The target is a (2Fe-2S) ferredoxin domain-containing protein from Paenibacillus pinisoli. Its binding site consists mostly of loops and strands toward the C-terminal end, and the binder is a nanobody of 119 residues. All structures and outcomes here come from computational prediction rather than measurement, and real binding may differ.

Target sequence: MMDSLEKHVFICDGICCVKKGDAHEVIAAFREELKATGMAAKIKVSEVRCMSRCADAGSMVVYPEGVWYQGVSTDDVREIVQQHFIEDRPVQERVAYSLSEEGKFVRSPLFPSDETIV

Starting nanobody: QVQLVESGGGLVQAGGSLRLSCAASGITDSIDQMGWYRQAPGKERELVAGIIISSGTPYYADSVKGRFTISRDNAKNTVYLQMNSLKPEDTAVYYCAAMEYRRRLKLYWGQGTQVTVSS

Residues are numbered sequentially along each chain, not by an antibody scheme. Every mutation is in the nanobody, and each mutant is built from and compared with the baseline, the best design so far.

## Mutant 1: Arg103→Pro

Arg103, in CDR3, forms a salt bridge with target Asp88. With proline here, predicted binding is impaired. The ring rests against target Glu65 and Pro90, but the bridge is gone and nanobody Arg104 loses its hydrogen bonds to the target backbone, suggesting that the loop shifts in this setting.

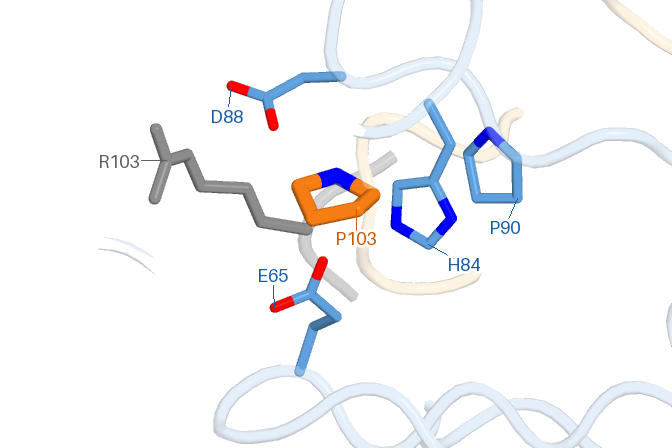
Arg103→Pro near target Glu65, Asp88 and Pro90, with the old side chain gray, the new one orange and target residues blue. Here and below, any dashes link polar atoms that lie close in one sampled model; the text goes by what most predictions agree on, which may be fewer bonds.

## Mutant 2: Ile52→Thr

Ile52, in CDR2, lies against target Leu110. The threonine mutant is predicted to underperform the baseline by far. It cannot be placed reliably on the target, perhaps because a smaller, polar side chain covers the leucine poorly.

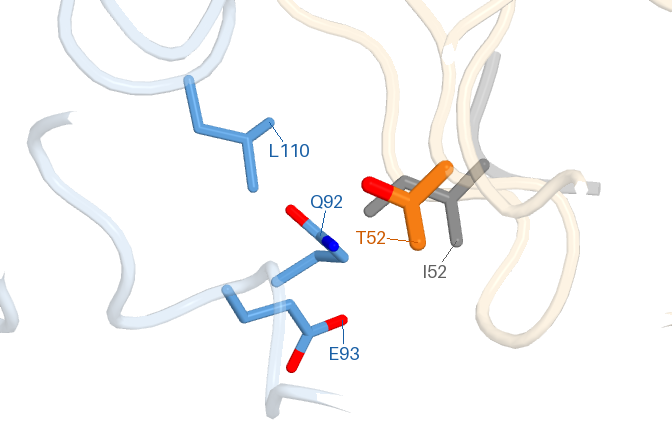
Ile52→Thr with target Gln92, Glu93 and Leu110.

## Mutant 3: Ser54→Ile

Ser54, in CDR2, has no consistent target contact. Isoleucine pushes predicted binding upward and joins the baseline. It meets target Gln83 and Arg89, while nanobody Ser55 gains a hydrogen bond to target Glu93. These gains apparently outweigh losses in CDR3, including the Arg103 salt bridge.

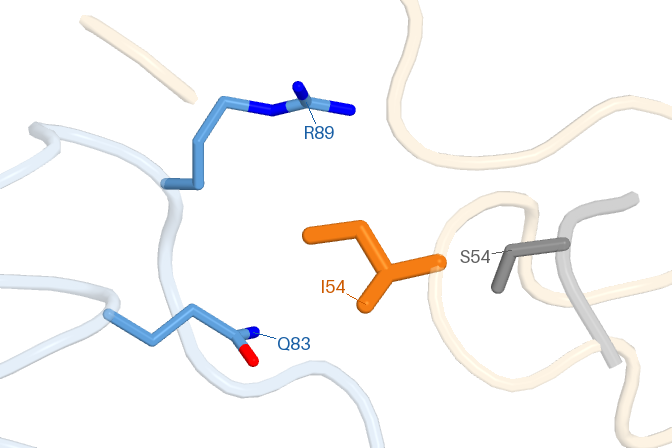
Ser54→Ile with target Gln83 and Arg89.

## Mutant 4: Thr57→Gly

Thr57, in CDR2, only grazes target Glu93. Glycine here worsens predicted binding. It makes no lasting contact, though so small a loss hardly explains the result.

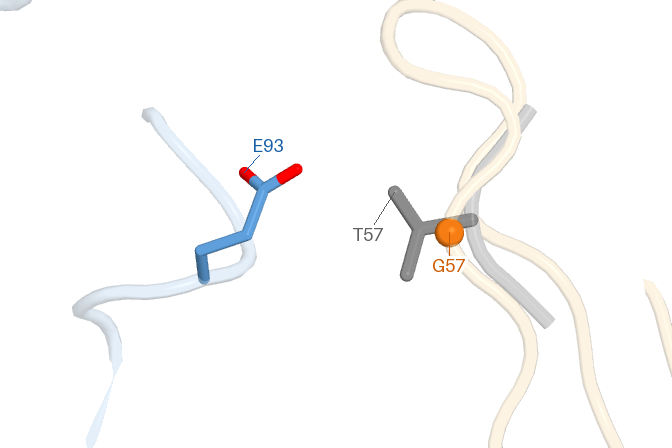
Thr57→Gly beside target Glu93.

## Mutant 5: Leu105→Ile

Leu105, in CDR3, contacts target Val106 and forms backbone hydrogen bonds with target Leu99 and Glu101. Predicted binding with isoleucine trails the baseline. The new residue touches target Ser98, Ser100 and Val106 but loses the Glu101 bond, and other CDR3 contacts disappear. Branching close to the backbone may hinder this pairing.

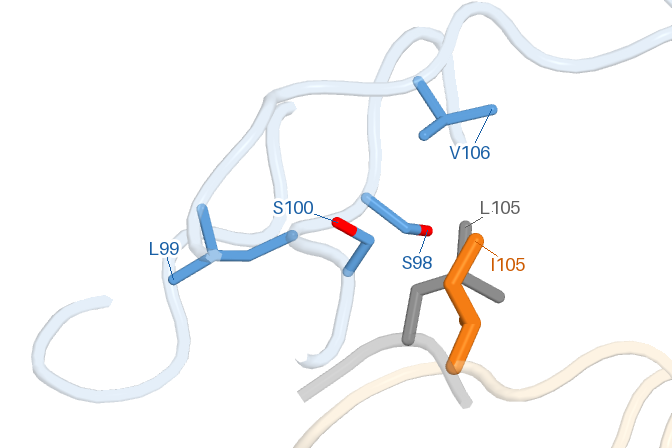
Leu105→Ile with target Ser98, Leu99, Ser100 and Val106.

## Mutant 6: Tyr59→Phe and Leu105→Pro

Tyr59, in CDR2, covers target Pro109 and Leu110, while Leu105 pairs with the target backbone. After both mutations, the target is expected to be bound far less well, and no dependable pose emerges. Proline lacks the amide hydrogen used in such pairing, but the lost tyrosine hydroxyl may also matter.

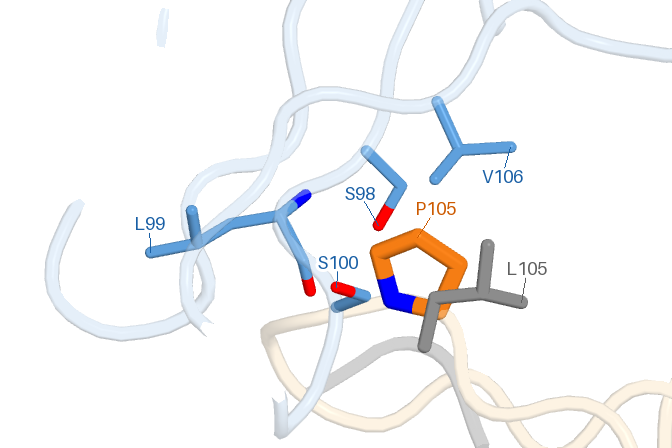
Leu105→Pro, overlaid on the baseline pose, with target Ser98, Leu99, Ser100 and Val106.

## Mutant 7: Leu105→Val

Valine alone replaces the leucine that contacts target Val106 and bonds with Leu99 and Glu101. Predicted binding is severely impaired. Like isoleucine, valine branches early and loses the Glu101 bond, although the contacts do not explain its larger penalty.

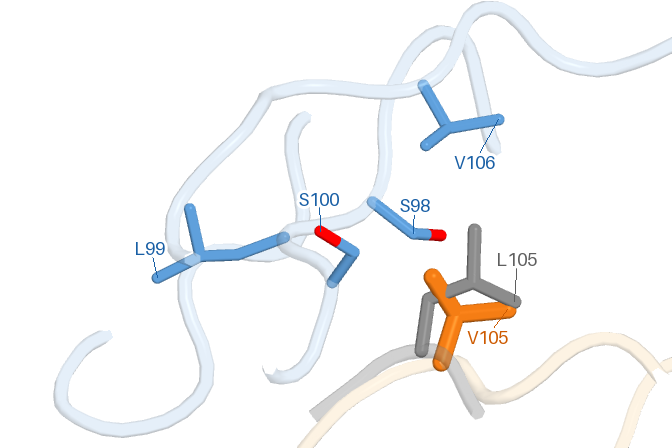
Leu105→Val with target Ser98, Leu99, Ser100 and Val106.

## Mutant 8: Asp29→Gly and Ser55→Asp

Asp29, in CDR1, brushes target Arg89, and Ser55 hydrogen-bonds to target Glu93. This mutant falls far short of the baseline in prediction and has no reliable pose. Repulsion between aspartate and Glu93 is plausible, but this pair cannot separate the two effects.

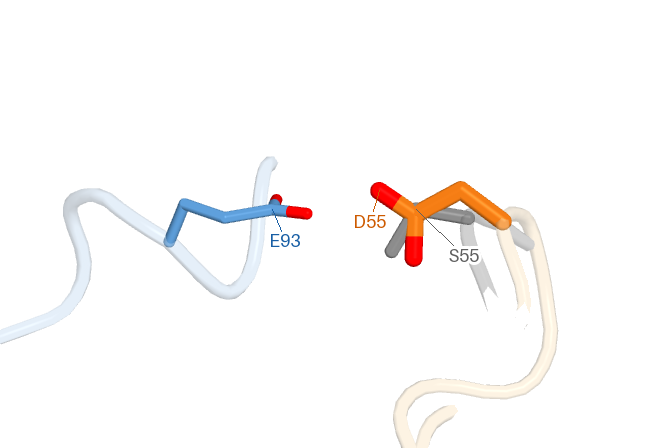
Ser55→Asp, overlaid on the baseline pose, beside target Glu93.

## Mutant 9: Ser55→Tyr

Tyrosine replaces the serine bonded to target Glu93. This drives predicted binding sharply downward, leaving the pose uncertain. The ring is probably too large to put its hydroxyl where the serine's sits.

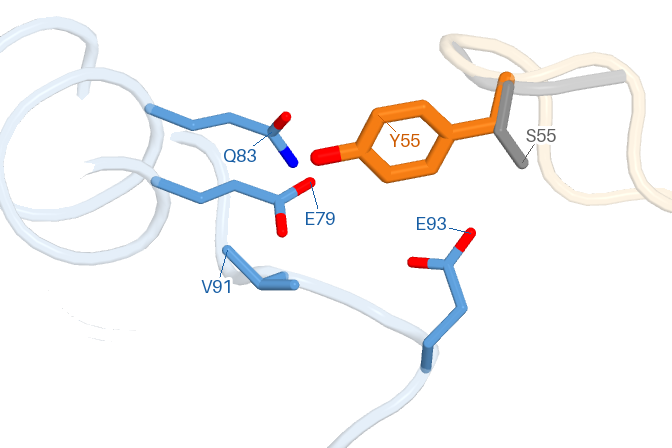
Ser55→Tyr, overlaid on the baseline pose, with target Glu79, Gln83, Val91 and Glu93.

## Mutant 10: Ile31→Val and Ile52→Thr

The backbone of Ile31, in CDR1, hydrogen-bonds to target Arg89, and Ile52 now contacts target Gln92, Glu93 and Leu110. Together the mutations greatly worsen predicted binding, and no convincing complex forms. Thr52 alone did likewise earlier, so it may suffice as the cause.

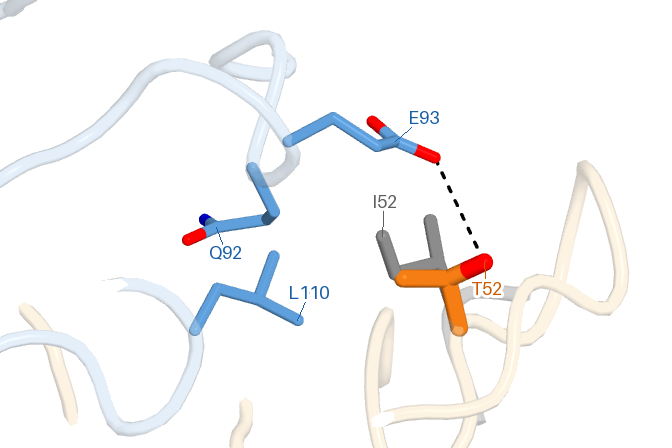
Ile52→Thr with target Gln92, Glu93 and Leu110.

## Mutant 11: Leu107→Tyr

Leu107, in CDR3, makes no steady target contact. Predicted binding with tyrosine surpasses the baseline, and the mutation is kept. Tyr107 just reaches target Pro109, which nanobody Met99 releases, and Leu105 regains target Ser98. These modest changes leave the reason unclear.

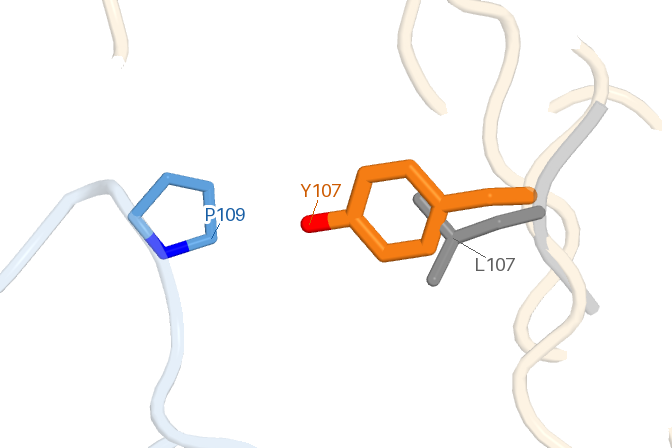
Leu107→Tyr beside target Pro109.

## Mutant 12: Arg102→Val

Arg102, in CDR3, now lies against target Asp88 and forms a salt bridge with it. With valine, the target is expected to be bound far more weakly. Val102 finds no stable partner, nanobody Tyr101 leaves target Gln92 and Val95, and Arg104 loses a hydrogen bond. The loop seems to be seated differently, beyond simply losing a charge.

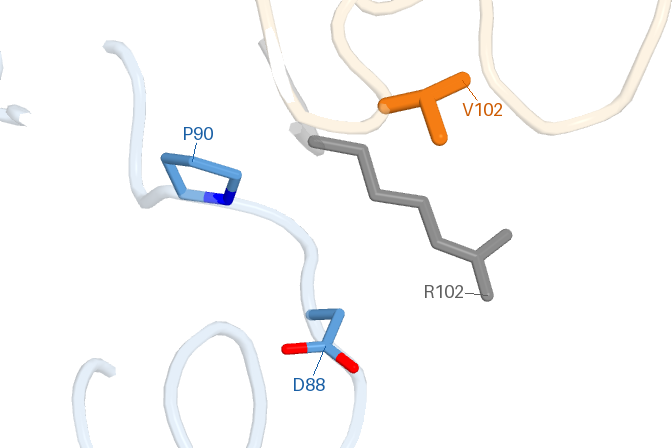
Arg102→Val with target Asp88 and Pro90.

## Mutant 13: Ile54→Thr

Ile54 rests on target Gln83 and Arg89. Predicted binding of the threonine mutant is impaired. Thr54 only skims both residues, which, like the earlier serine, suggests that this position needs nonpolar bulk.

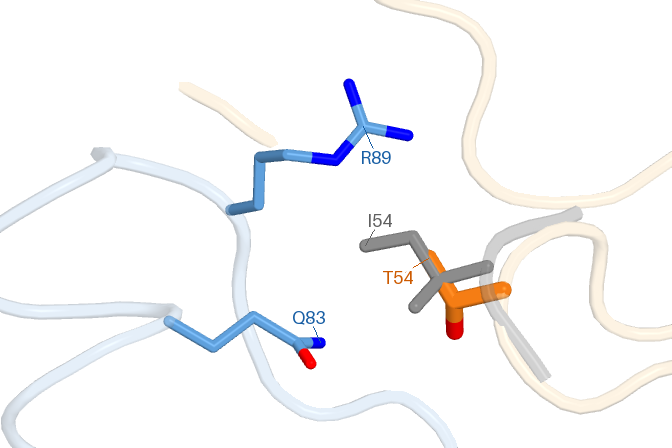
Ile54→Thr with target Gln83 and Arg89.

## Mutant 14: Tyr101→Thr and Leu105→Thr

In CDR3, Tyr101 spans target Pro90, Gln92, Val95 and Ser98, while Leu105 contacts Ser98, Ser100 and Val106 and pairs with the target backbone. The double mutant is predicted to underperform badly, with no trustworthy pose. Losing the broad ring or branching early at 105 could each be responsible.

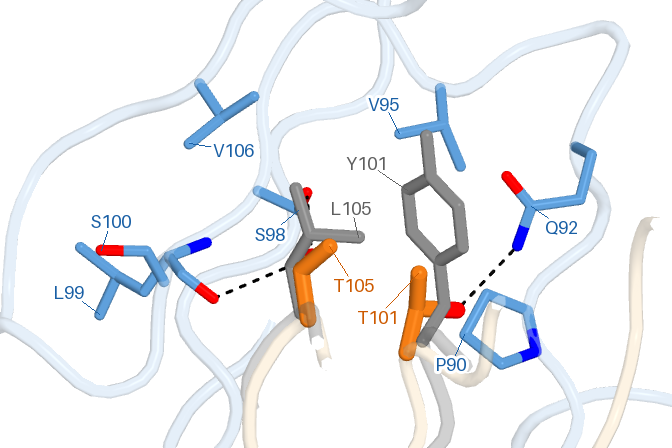
Tyr101→Thr and Leu105→Thr with target Pro90, Gln92, Val95, Ser98 and Val106.

## Mutant 15: Tyr59→Glu

Tyr59 lies over target Pro109 and Leu110. Glutamate sends predicted binding steeply downward, and the placement becomes unreliable. A carboxylate is probably a poor cover for this nonpolar patch.

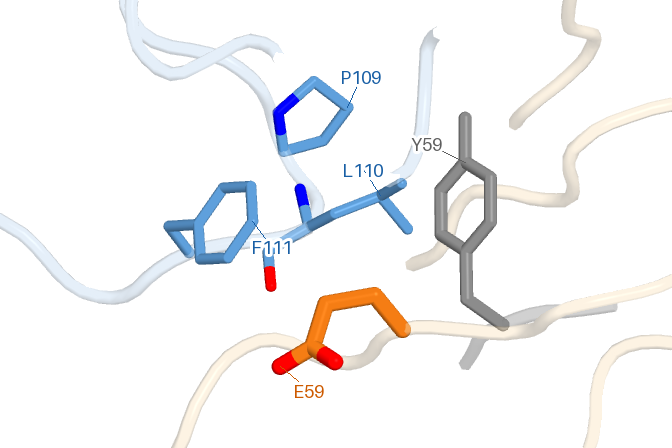
Tyr59→Glu with target Pro109, Leu110 and Phe111.

## Mutant 16: Ser55→Asp

Here aspartate alone replaces the serine bonded to target Glu93. It greatly worsens predicted binding, again without a dependable pose. The penalty therefore does not require Gly29, and it is consistent with repulsion between neighboring acids.

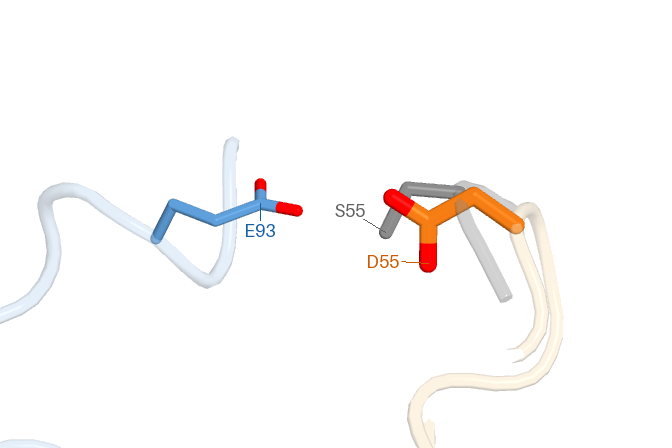
Ser55→Asp beside target Glu93.

## Mutant 17: Arg102→Val and Arg103→Pro

Arg102 forms its salt bridge with target Asp88, while Arg103 now only grazes target Glu65. Predicted binding of the double mutant surpasses the baseline, so both mutations are carried forward. Val102 nestles against target Asp88 and Pro90, and Pro103 lightly touches Glu65, although nanobody Lys106 loses its salt bridge with target Glu101. Each mutation was unfavorable alone, albeit proline on an earlier baseline. Proline may stiffen the loop into a shape that presents valine to the target.

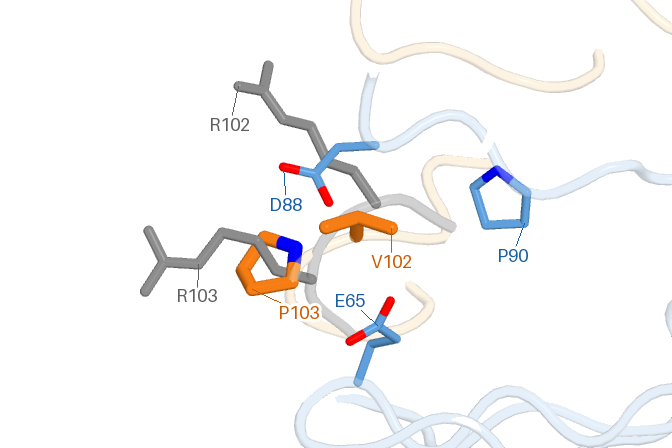
Arg102→Val and Arg103→Pro with target Glu65, Asp88 and Pro90.

## Mutant 18: Ile52→Met and Val102→Leu

Ile52 contacts target Gln92, Glu93 and Leu110, and Val102 contacts target Asp88 and Pro90. Following both mutations, expected binding is far weaker and the pose is unresolved. Either longer side chain might fit poorly, but neither is tested alone.

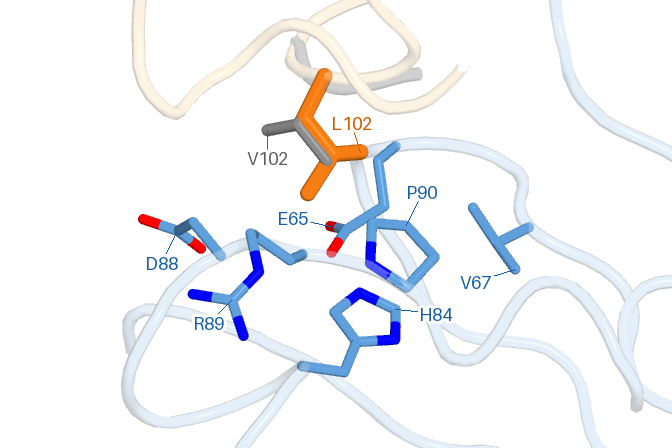
Val102→Leu with target Glu65, Asp88, Arg89 and Pro90.

## Mutant 19: Thr57→Gly

Thr57 still only grazes target Glu93. On this baseline, predicted binding with glycine is essentially unchanged, and threonine stays. Gly57 again has no steady contact, and the contacts do not explain why its earlier cost disappears.

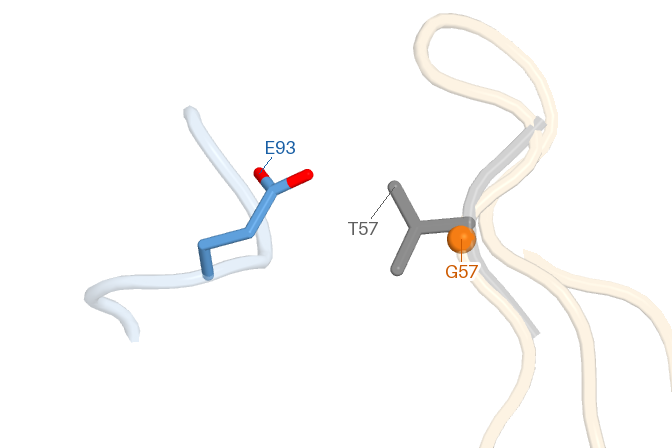
Thr57→Gly beside target Glu93.

## What the target favors

The best design is mutant 17, carrying Ser54→Ile, Arg102→Val, Arg103→Pro and Leu107→Tyr. It is predicted to bind far better than the starting nanobody, with a confidently modelled interface.

Final nanobody: QVQLVESGGGLVQAGGSLRLSCAASGITDSIDQMGWYRQAPGKERELVAGIIIISGTPYYADSVKGRFTISRDNAKNTVYLQMNSLKPEDTAVYYCAAMEYVPRLKYYWGQGTQVTVSS

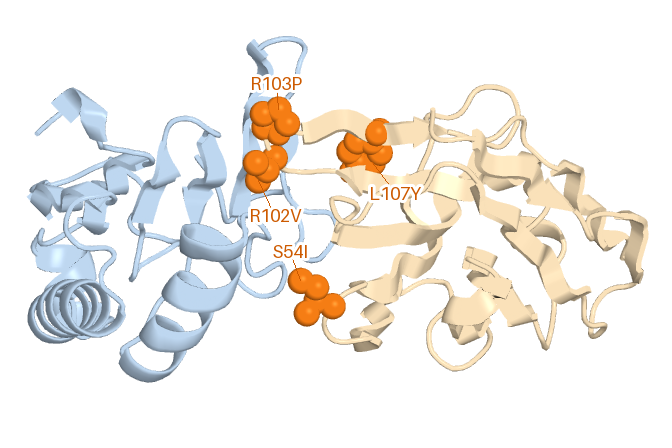
The final complex, with the target pale blue, the nanobody pale orange and side chains that differ from the start as orange spheres.

In CDR3, the predictions favor leucine at 105, pairing with the backbone of target Leu99 and Glu101, over isoleucine or valine. Tyr101 and Arg104 provide broad contacts on the same face. Valine at 102 is favored only alongside proline at 103, and tyrosine is preferred to leucine at 107.

In CDR2, the predictions favor isoleucine at 52 against target Leu110, isoleucine at 54 against Gln83 and Arg89, a small neutral hydrogen-bond donor at 55 facing Glu93, and tyrosine at 59 over Pro109 and Leu110. CDR1 adds polar contacts with target Arg89 and Gln92, and framework Leu47 touches Pro109, though these are not tested individually. The predictions argue against small polar residues at 52 or 54, an acid at 55 or 59, and a bulky ring at 55.